# Mutating a nanobody against a DUF982 protein

The target is a small DUF982 domain-containing protein from Rhizobiaceae. The binding site centers on an acidic helix and takes in a neighboring strand, part of a second helix and the N-terminal loop.

Target sequence: MAPLFFDRAAYVRRTSSIEEIACLEEVFDFLDEWPEERRDLAYDTLHAACRKAANGSFPLEAIRRNFELFAKRAGLLVEIESVPRFGPRDRNRTVGN

Starting nanobody: EVQLVESGGGVVQPGGSLRLSCAASGFTISRFTMYWYRQAAGIERELIASIYRGNFTFYVDSVKGRFTISRDNSENTMYLQMNSLRAEDTGLYYCAAFLSRYSPSSPRGMYWGQGTLVTVSS

Nothing here is measured: the complexes are predicted structures, and each outcome comes from scoring their interfaces. Numbering is sequential along each chain, with no antibody scheme. Target residues are always labelled "target", and all others belong to the nanobody. Each round mutates the best design so far, the incumbent, and mutations carry forward only when the variant replaces it.

## 1. R53Y/R101K

R53Y/R101K scores about level with the starting design, which stays the incumbent. In CDR2, R53 forms salt bridges with target D29 and D32, whereas tyrosine only rests against target D32. In CDR3, position 101 trades contact with target E19 for a salt bridge to target E33. Either both changes matter little or they offset each other.

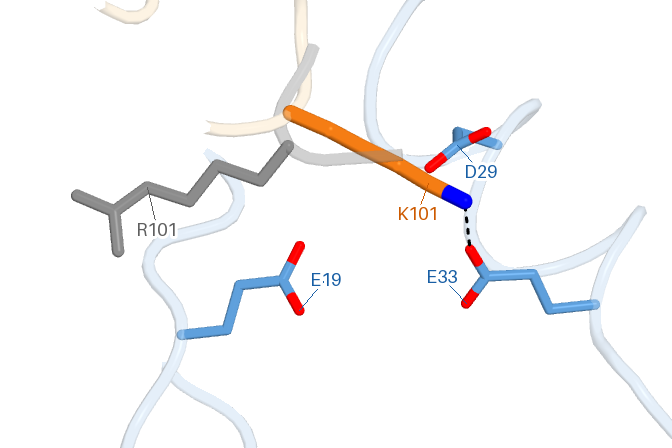
R101K beside target E19, D29 and E33, with the old side chain gray, the new one orange and target residues blue. Each close-up shows one of several predicted models, with close polar atoms joined by dashes; the text counts only contacts that most of the models share.

## 2. R53F/F56D

R53F/F56D comes out behind in the prediction. The incumbent's F56, in CDR2, lies against target F28, R51 and A54. Aspartate probably suits that partly nonpolar patch poorly, while R53F removes a charge that complements the acidic helix. The variant cannot be placed reliably, so both explanations are inferences from the old contacts.

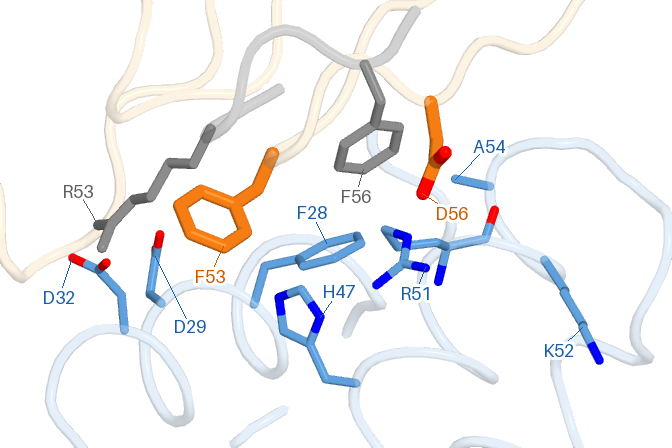
R53F/F56D with target F28, D29, D32, R51 and A54.

## 3. Y35K/F56S

Y35K/F56S is predicted to bind much more weakly. Y35 in CDR1 touches target P3 and hydrogen bonds to target E25. Lysine could in principle pair with that glutamate, but no dependable complex emerges. Serine also strips away the ring at 56, so the loss cannot be assigned to either mutation.

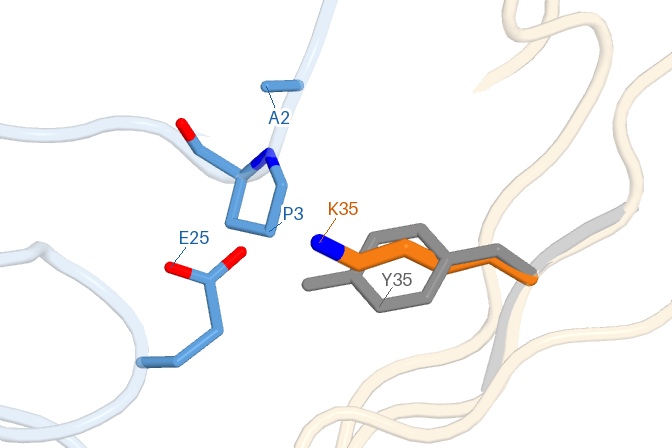
Y35K laid onto the earlier pose, near target A2, P3 and E25.

## 4. Y52F/R108S

Y52F/R108S scores far below the incumbent. Y52 in CDR2 sits against target E25 and F28, and R108 in CDR3 forms salt bridges with target E20 and E26. Phenylalanine lacks only the hydroxyl, while serine gives up both charge and reach. R108S is the bigger chemical change, but with the binding mode uncertain, the hydroxyl may matter too.

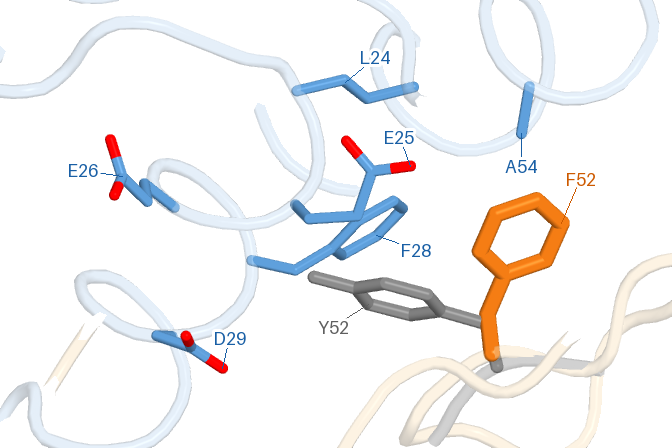
Y52F laid onto the earlier pose, among target L24, E25, F28 and A54.

## 5. F58V/M110L

F58V/M110L comes out far ahead in the prediction and becomes the incumbent. In CDR2, F58 leans on target N55, while the smaller valine meets target A54. In CDR3, M110 contacts target P3, while leucine only grazes target A2 and P3. A compact residue at 58 may let CDR2 settle better against the second helix, though these modest contact changes do not explain so large a gain, and neither mutation is tested alone.

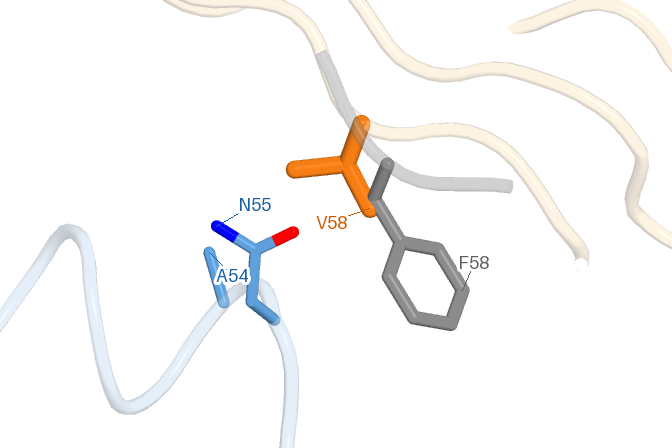
F58V next to target A54 and N55.

## 6. R108Y

With R108Y, the nanobody is expected to be a much weaker binder. The salt bridges to target E20 and E26 disappear, and tyrosine merely brushes target F5, E26 and R93. The pose also shifts, and R53 loses its packing against target D29. This single mutation suggests that the arginine's pairing with the acids helps position the whole nanobody.

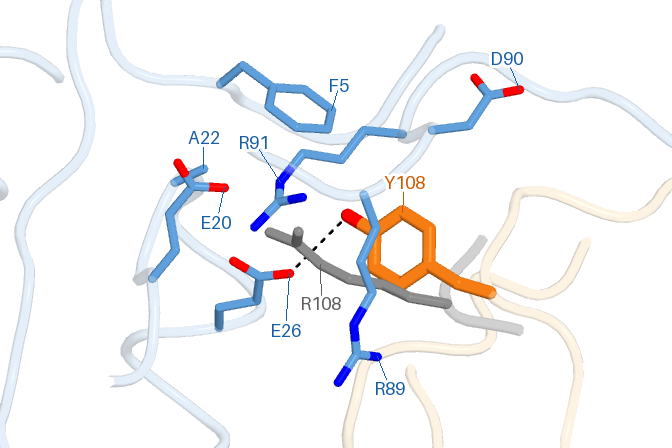
R108Y with target F5, E20, A22 and E26.

## 7. Y52R/L110S

Y52R/L110S is far inferior by the score. In the incumbent, Y52 fits against target E25, F28 and A54, while L110 hardly reaches the target. That makes a flexible, charged residue in place of the ring the likelier culprit, although the variant yields no trustworthy structure to check.

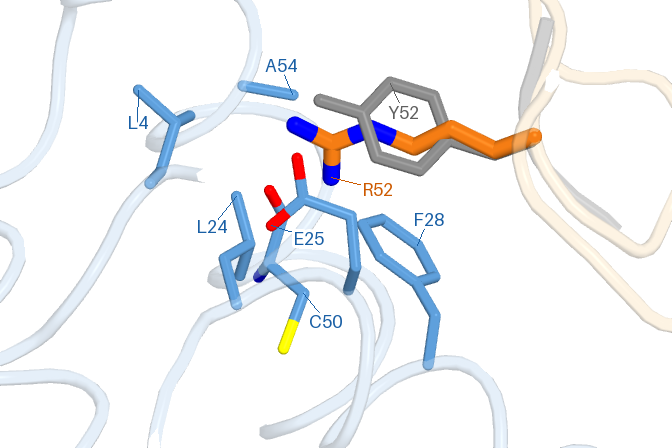
Y52R laid onto the earlier pose, near target L24, E25, F28 and A54.

## 8. Y52Q/Y111E

The prediction puts Y52Q/Y111E far behind. Glutamine can hydrogen bond but lacks the broad face that Y52 offers target F28 and its neighbors. Y111 in CDR3 has no consistent target contact, though glutamate there could disturb the loop or be repelled by the acidic site. How the variant would dock is unresolved.

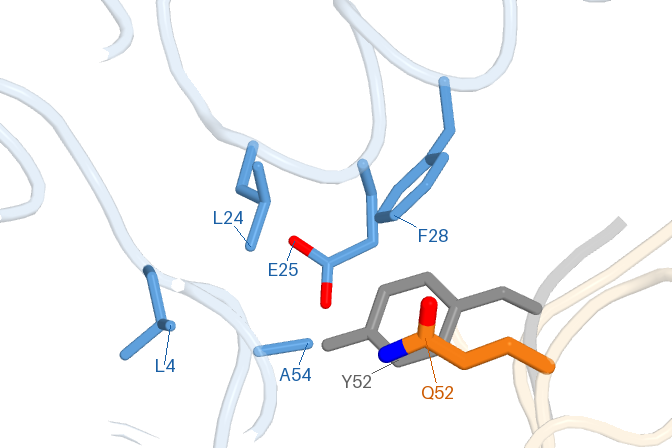
Y52Q with target L4, L24, E25, F28 and A54.

## 9. Y52A/S100H

Y52A/S100H scores far below the incumbent, with no settled binding mode. Alanine removes nearly all the packing surface at 52. In CDR3, S100 sits against target E26 and hydrogen bonds to target D29, in a spot that histidine may crowd. A cavity, crowding or both could account for the drop.

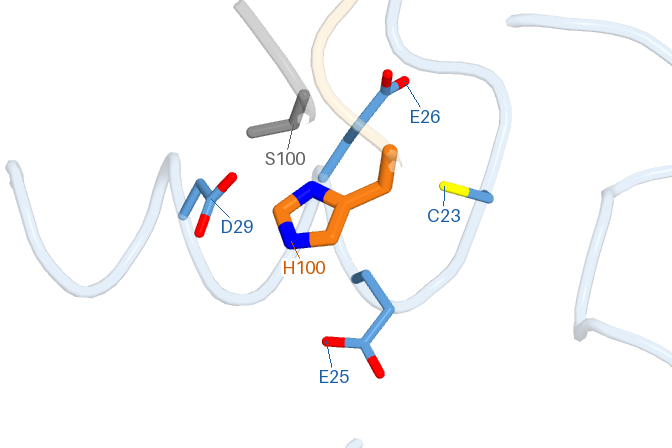
S100H beside target C23, E25, E26 and D29.

## 10. Y52K

Y52K alone is predicted to bind much more weakly, and its placement is unreliable. This isolates position 52: a positive charge near target E25 does not replace the tyrosine lying across target E25, F28 and A54. Even on an acidic surface, this spot appears to depend on shape and packing.

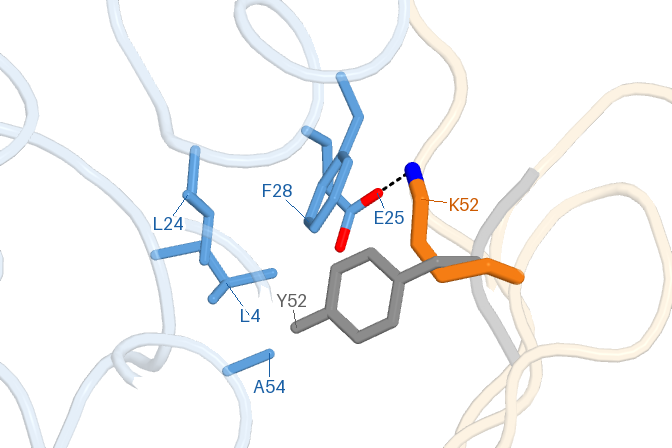
Y52K among target L4, L24, E25, F28 and A54.

## 11. R101Y

R101Y scores above the incumbent and replaces it. Going into this round, R101 forms salt bridges with target E19 and E33 but also lies near the positive target R14. Tyrosine makes no lasting target contact. Elsewhere, R53 gains packing against target E33 and F98 loses it against target E25. Easing repulsion or freeing target E33 for R53 may outweigh the lost bridges, since exposed ion pairs often contribute little.

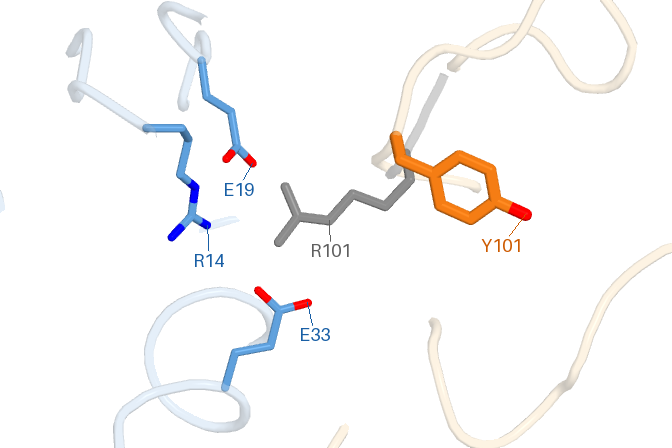
R101Y with target R14, E19 and E33.

## 12. F56I/V58D

F56I/V58D is expected to be a far weaker binder. In the incumbent, F56 covers target F28 and R51, and V58 meets target A54 and N55. Isoleucine is hydrophobic but has no flat ring, and aspartate would be costly to desolvate against an alanine. Either could be why no convincing complex is predicted.

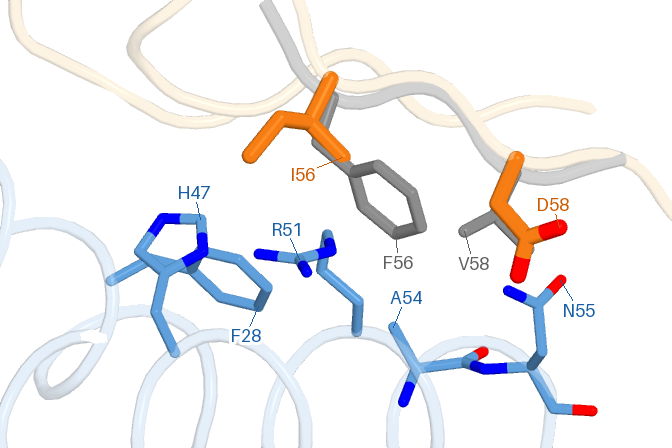
F56I/V58D laid onto the earlier pose, near target F28, R51, A54 and N55.

## 13. R53Q/F56S

R53Q/F56S falls far behind in the prediction and has no well-defined pose. The incumbent's R53 now bridges to target D32 and E33, which neutral glutamine cannot do. Serine is probably too small to cover target F28 and R51. As in round 3, F56S comes with another mutation, so its share is unknown.

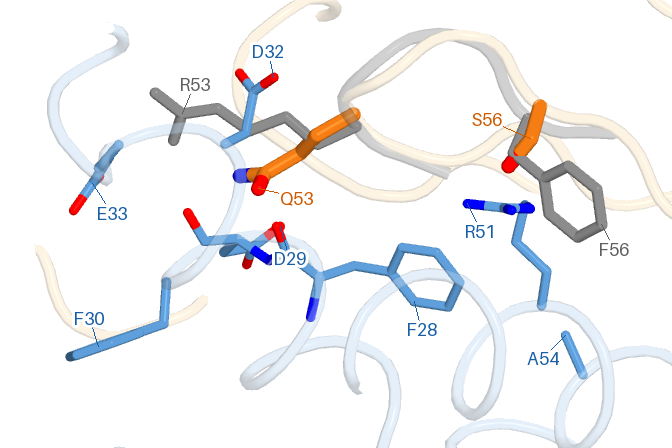
R53Q/F56S laid onto the earlier pose, with target F28, D32, E33 and R51.

## 14. R53F/F56Y

By the score, R53F/F56Y is far inferior. F53 lies against target F28, D32 and H47, giving up the salt bridges. Y56 leaves target F28, contacts target R51 and A54, and hydrogen bonds to the backbone of target R51. R31 also picks up a salt bridge to target E33, and S100 packs against target D29. These new contacts apparently do not repay the loss of the original arrangement.

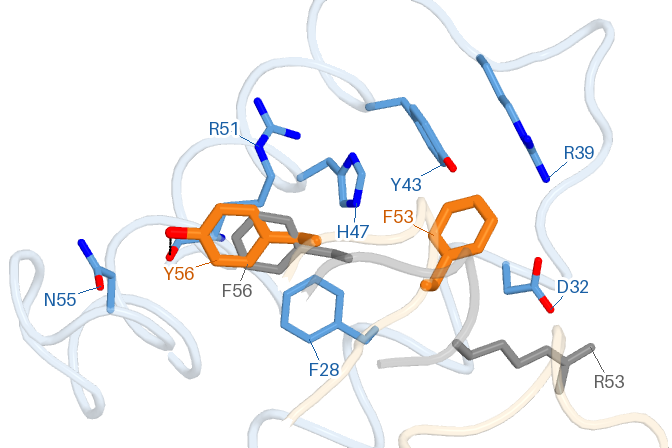
R53F/F56Y among target F28, D32, H47 and R51.

## 15. R53K/F56D

R53K/F56D scores far below the incumbent. Lysine keeps a positive charge available for target D32 and E33, while aspartate replaces the ring that covered target F28 and R51. Suspicion falls mainly on F56D, though lysine is an imperfect stand-in for arginine and the docking is too uncertain to separate them.

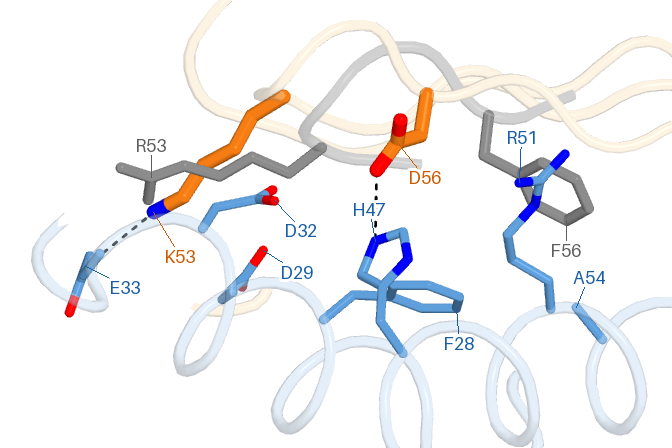
R53K/F56D with target F28, D32, E33 and R51.

## 16. R53E/G54N

R53E/G54N is predicted to bind far more weakly, with no reliable orientation. Glutamate would face target D29, D32 and E33, probably turning attraction into repulsion. G54 only skims target D32, but adding a side chain there could crowd the interface or strain the CDR2 turn.

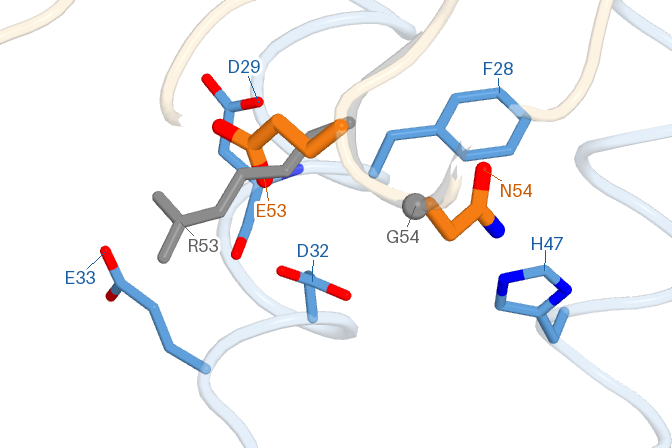
R53E/G54N laid onto the earlier pose, near target D29, D32 and E33.

## 17. Y35I

Y35I comes out far behind in the prediction. The incumbent's Y35 contacts target A2 and E25 and hydrogen bonds to the latter. Isoleucine is shorter and has no hydroxyl, and the variant finds no clear fit. The tyrosine matters in its own right, probably for both its reach and its hydrogen bond.

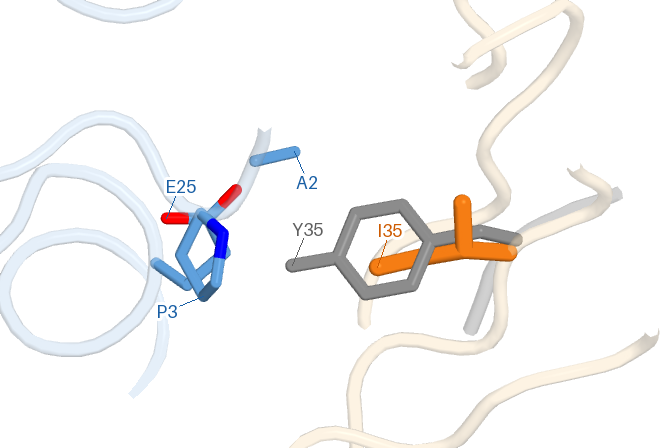
Y35I beside target A2, P3 and E25.

## 18. Y102R/G109Y

Y102R/G109Y is predicted to bind more tightly and becomes the incumbent. Neither original CDR3 residue holds a steady target contact, nor does Y109. R102, however, forms salt bridges with target E19 and E33, lies along target E19, I21, E26 and D29, and makes a backbone-to-backbone hydrogen bond with target E20.

The pose shifts as well: P104 reaches target I18, F98 regains target E25, and S100 moves its hydrogen bond from target D29 to target E26. R102 sits near target R14, as R101 once did, but its added packing and backbone pairing may make that worthwhile. The contacts point to Y102R, although G109Y could help by reshaping the loop.

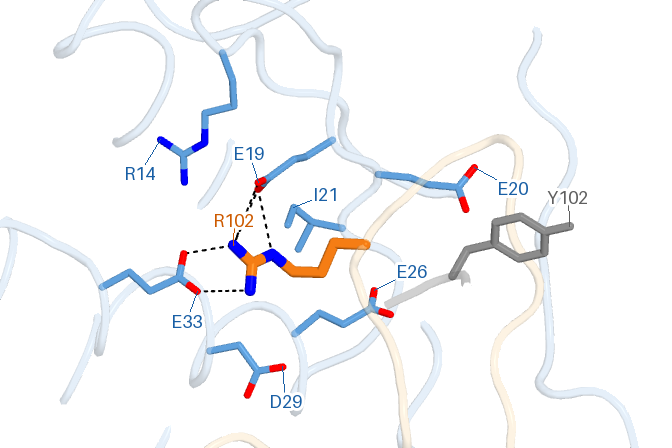
Y102R, with the old binder laid onto the new pose, near target R14, E19, E20, I21 and E33.

## 19. S100Y

S100Y scores below the incumbent. Tyrosine still touches target E26, but its hydrogen bond goes to target D29 instead. R102 meanwhile loses its packing against target I21, E26 and D29, which suggests that the bulky ring displaces a useful neighbor.

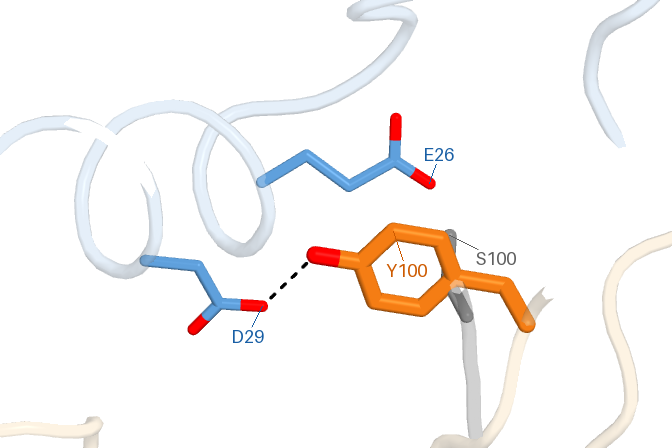
S100Y with target E26 and D29.

## The final design and what this target wants

The best design is the one from round 18. It carries F58V/R101Y/Y102R/G109Y/M110L, scores far above the start and has a confidently predicted interface.

Final nanobody: EVQLVESGGGVVQPGGSLRLSCAASGFTISRFTMYWYRQAAGIERELIASIYRGNFTVYVDSVKGRFTISRDNSENTMYLQMNSLRAEDTGLYYCAAFLSYRSPSSPRYLYWGQGTLVTVSS

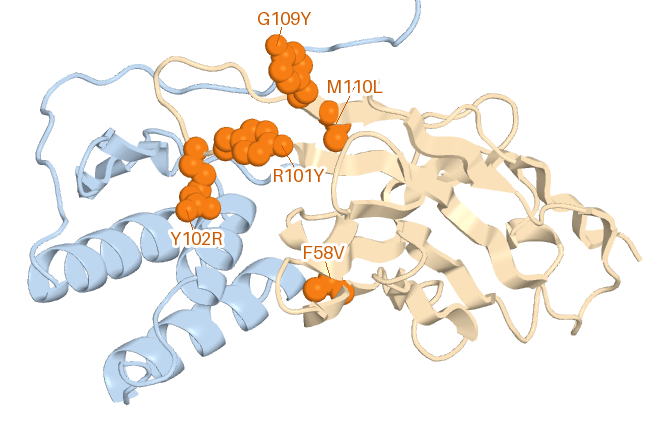
The whole final complex, with the target pale blue, the nanobody pale orange and side chains that differ from the start as orange spheres.

The predictions favor an aromatic core: Y35 hydrogen bonding to target E25, Y52 across target E25, F28 and A54, and F56 on target F28 and R51. Single mutations support both tyrosines, while the case for F56 rests on paired changes. F98 spans the target's N-terminal loop and acidic helix but is untested.

Around that core, they favor well-placed arginines: R108 for target E20 and E26, R102 for target E19 and E33, and R53 for target D32 and E33. R108 has the clearest support, whereas R53 is replaced at no net cost in round 1. Small side chains appear to suit the neighboring spots, with serine at 100 and, less certainly, valine at 58.

The predictions disfavor removing the core rings, putting acids on the CDR2 binding face and adding bulk at 100. Positive charge is not favored everywhere either: lysine scores far below tyrosine at 52, and arginine scores below tyrosine at 101 despite its salt bridges.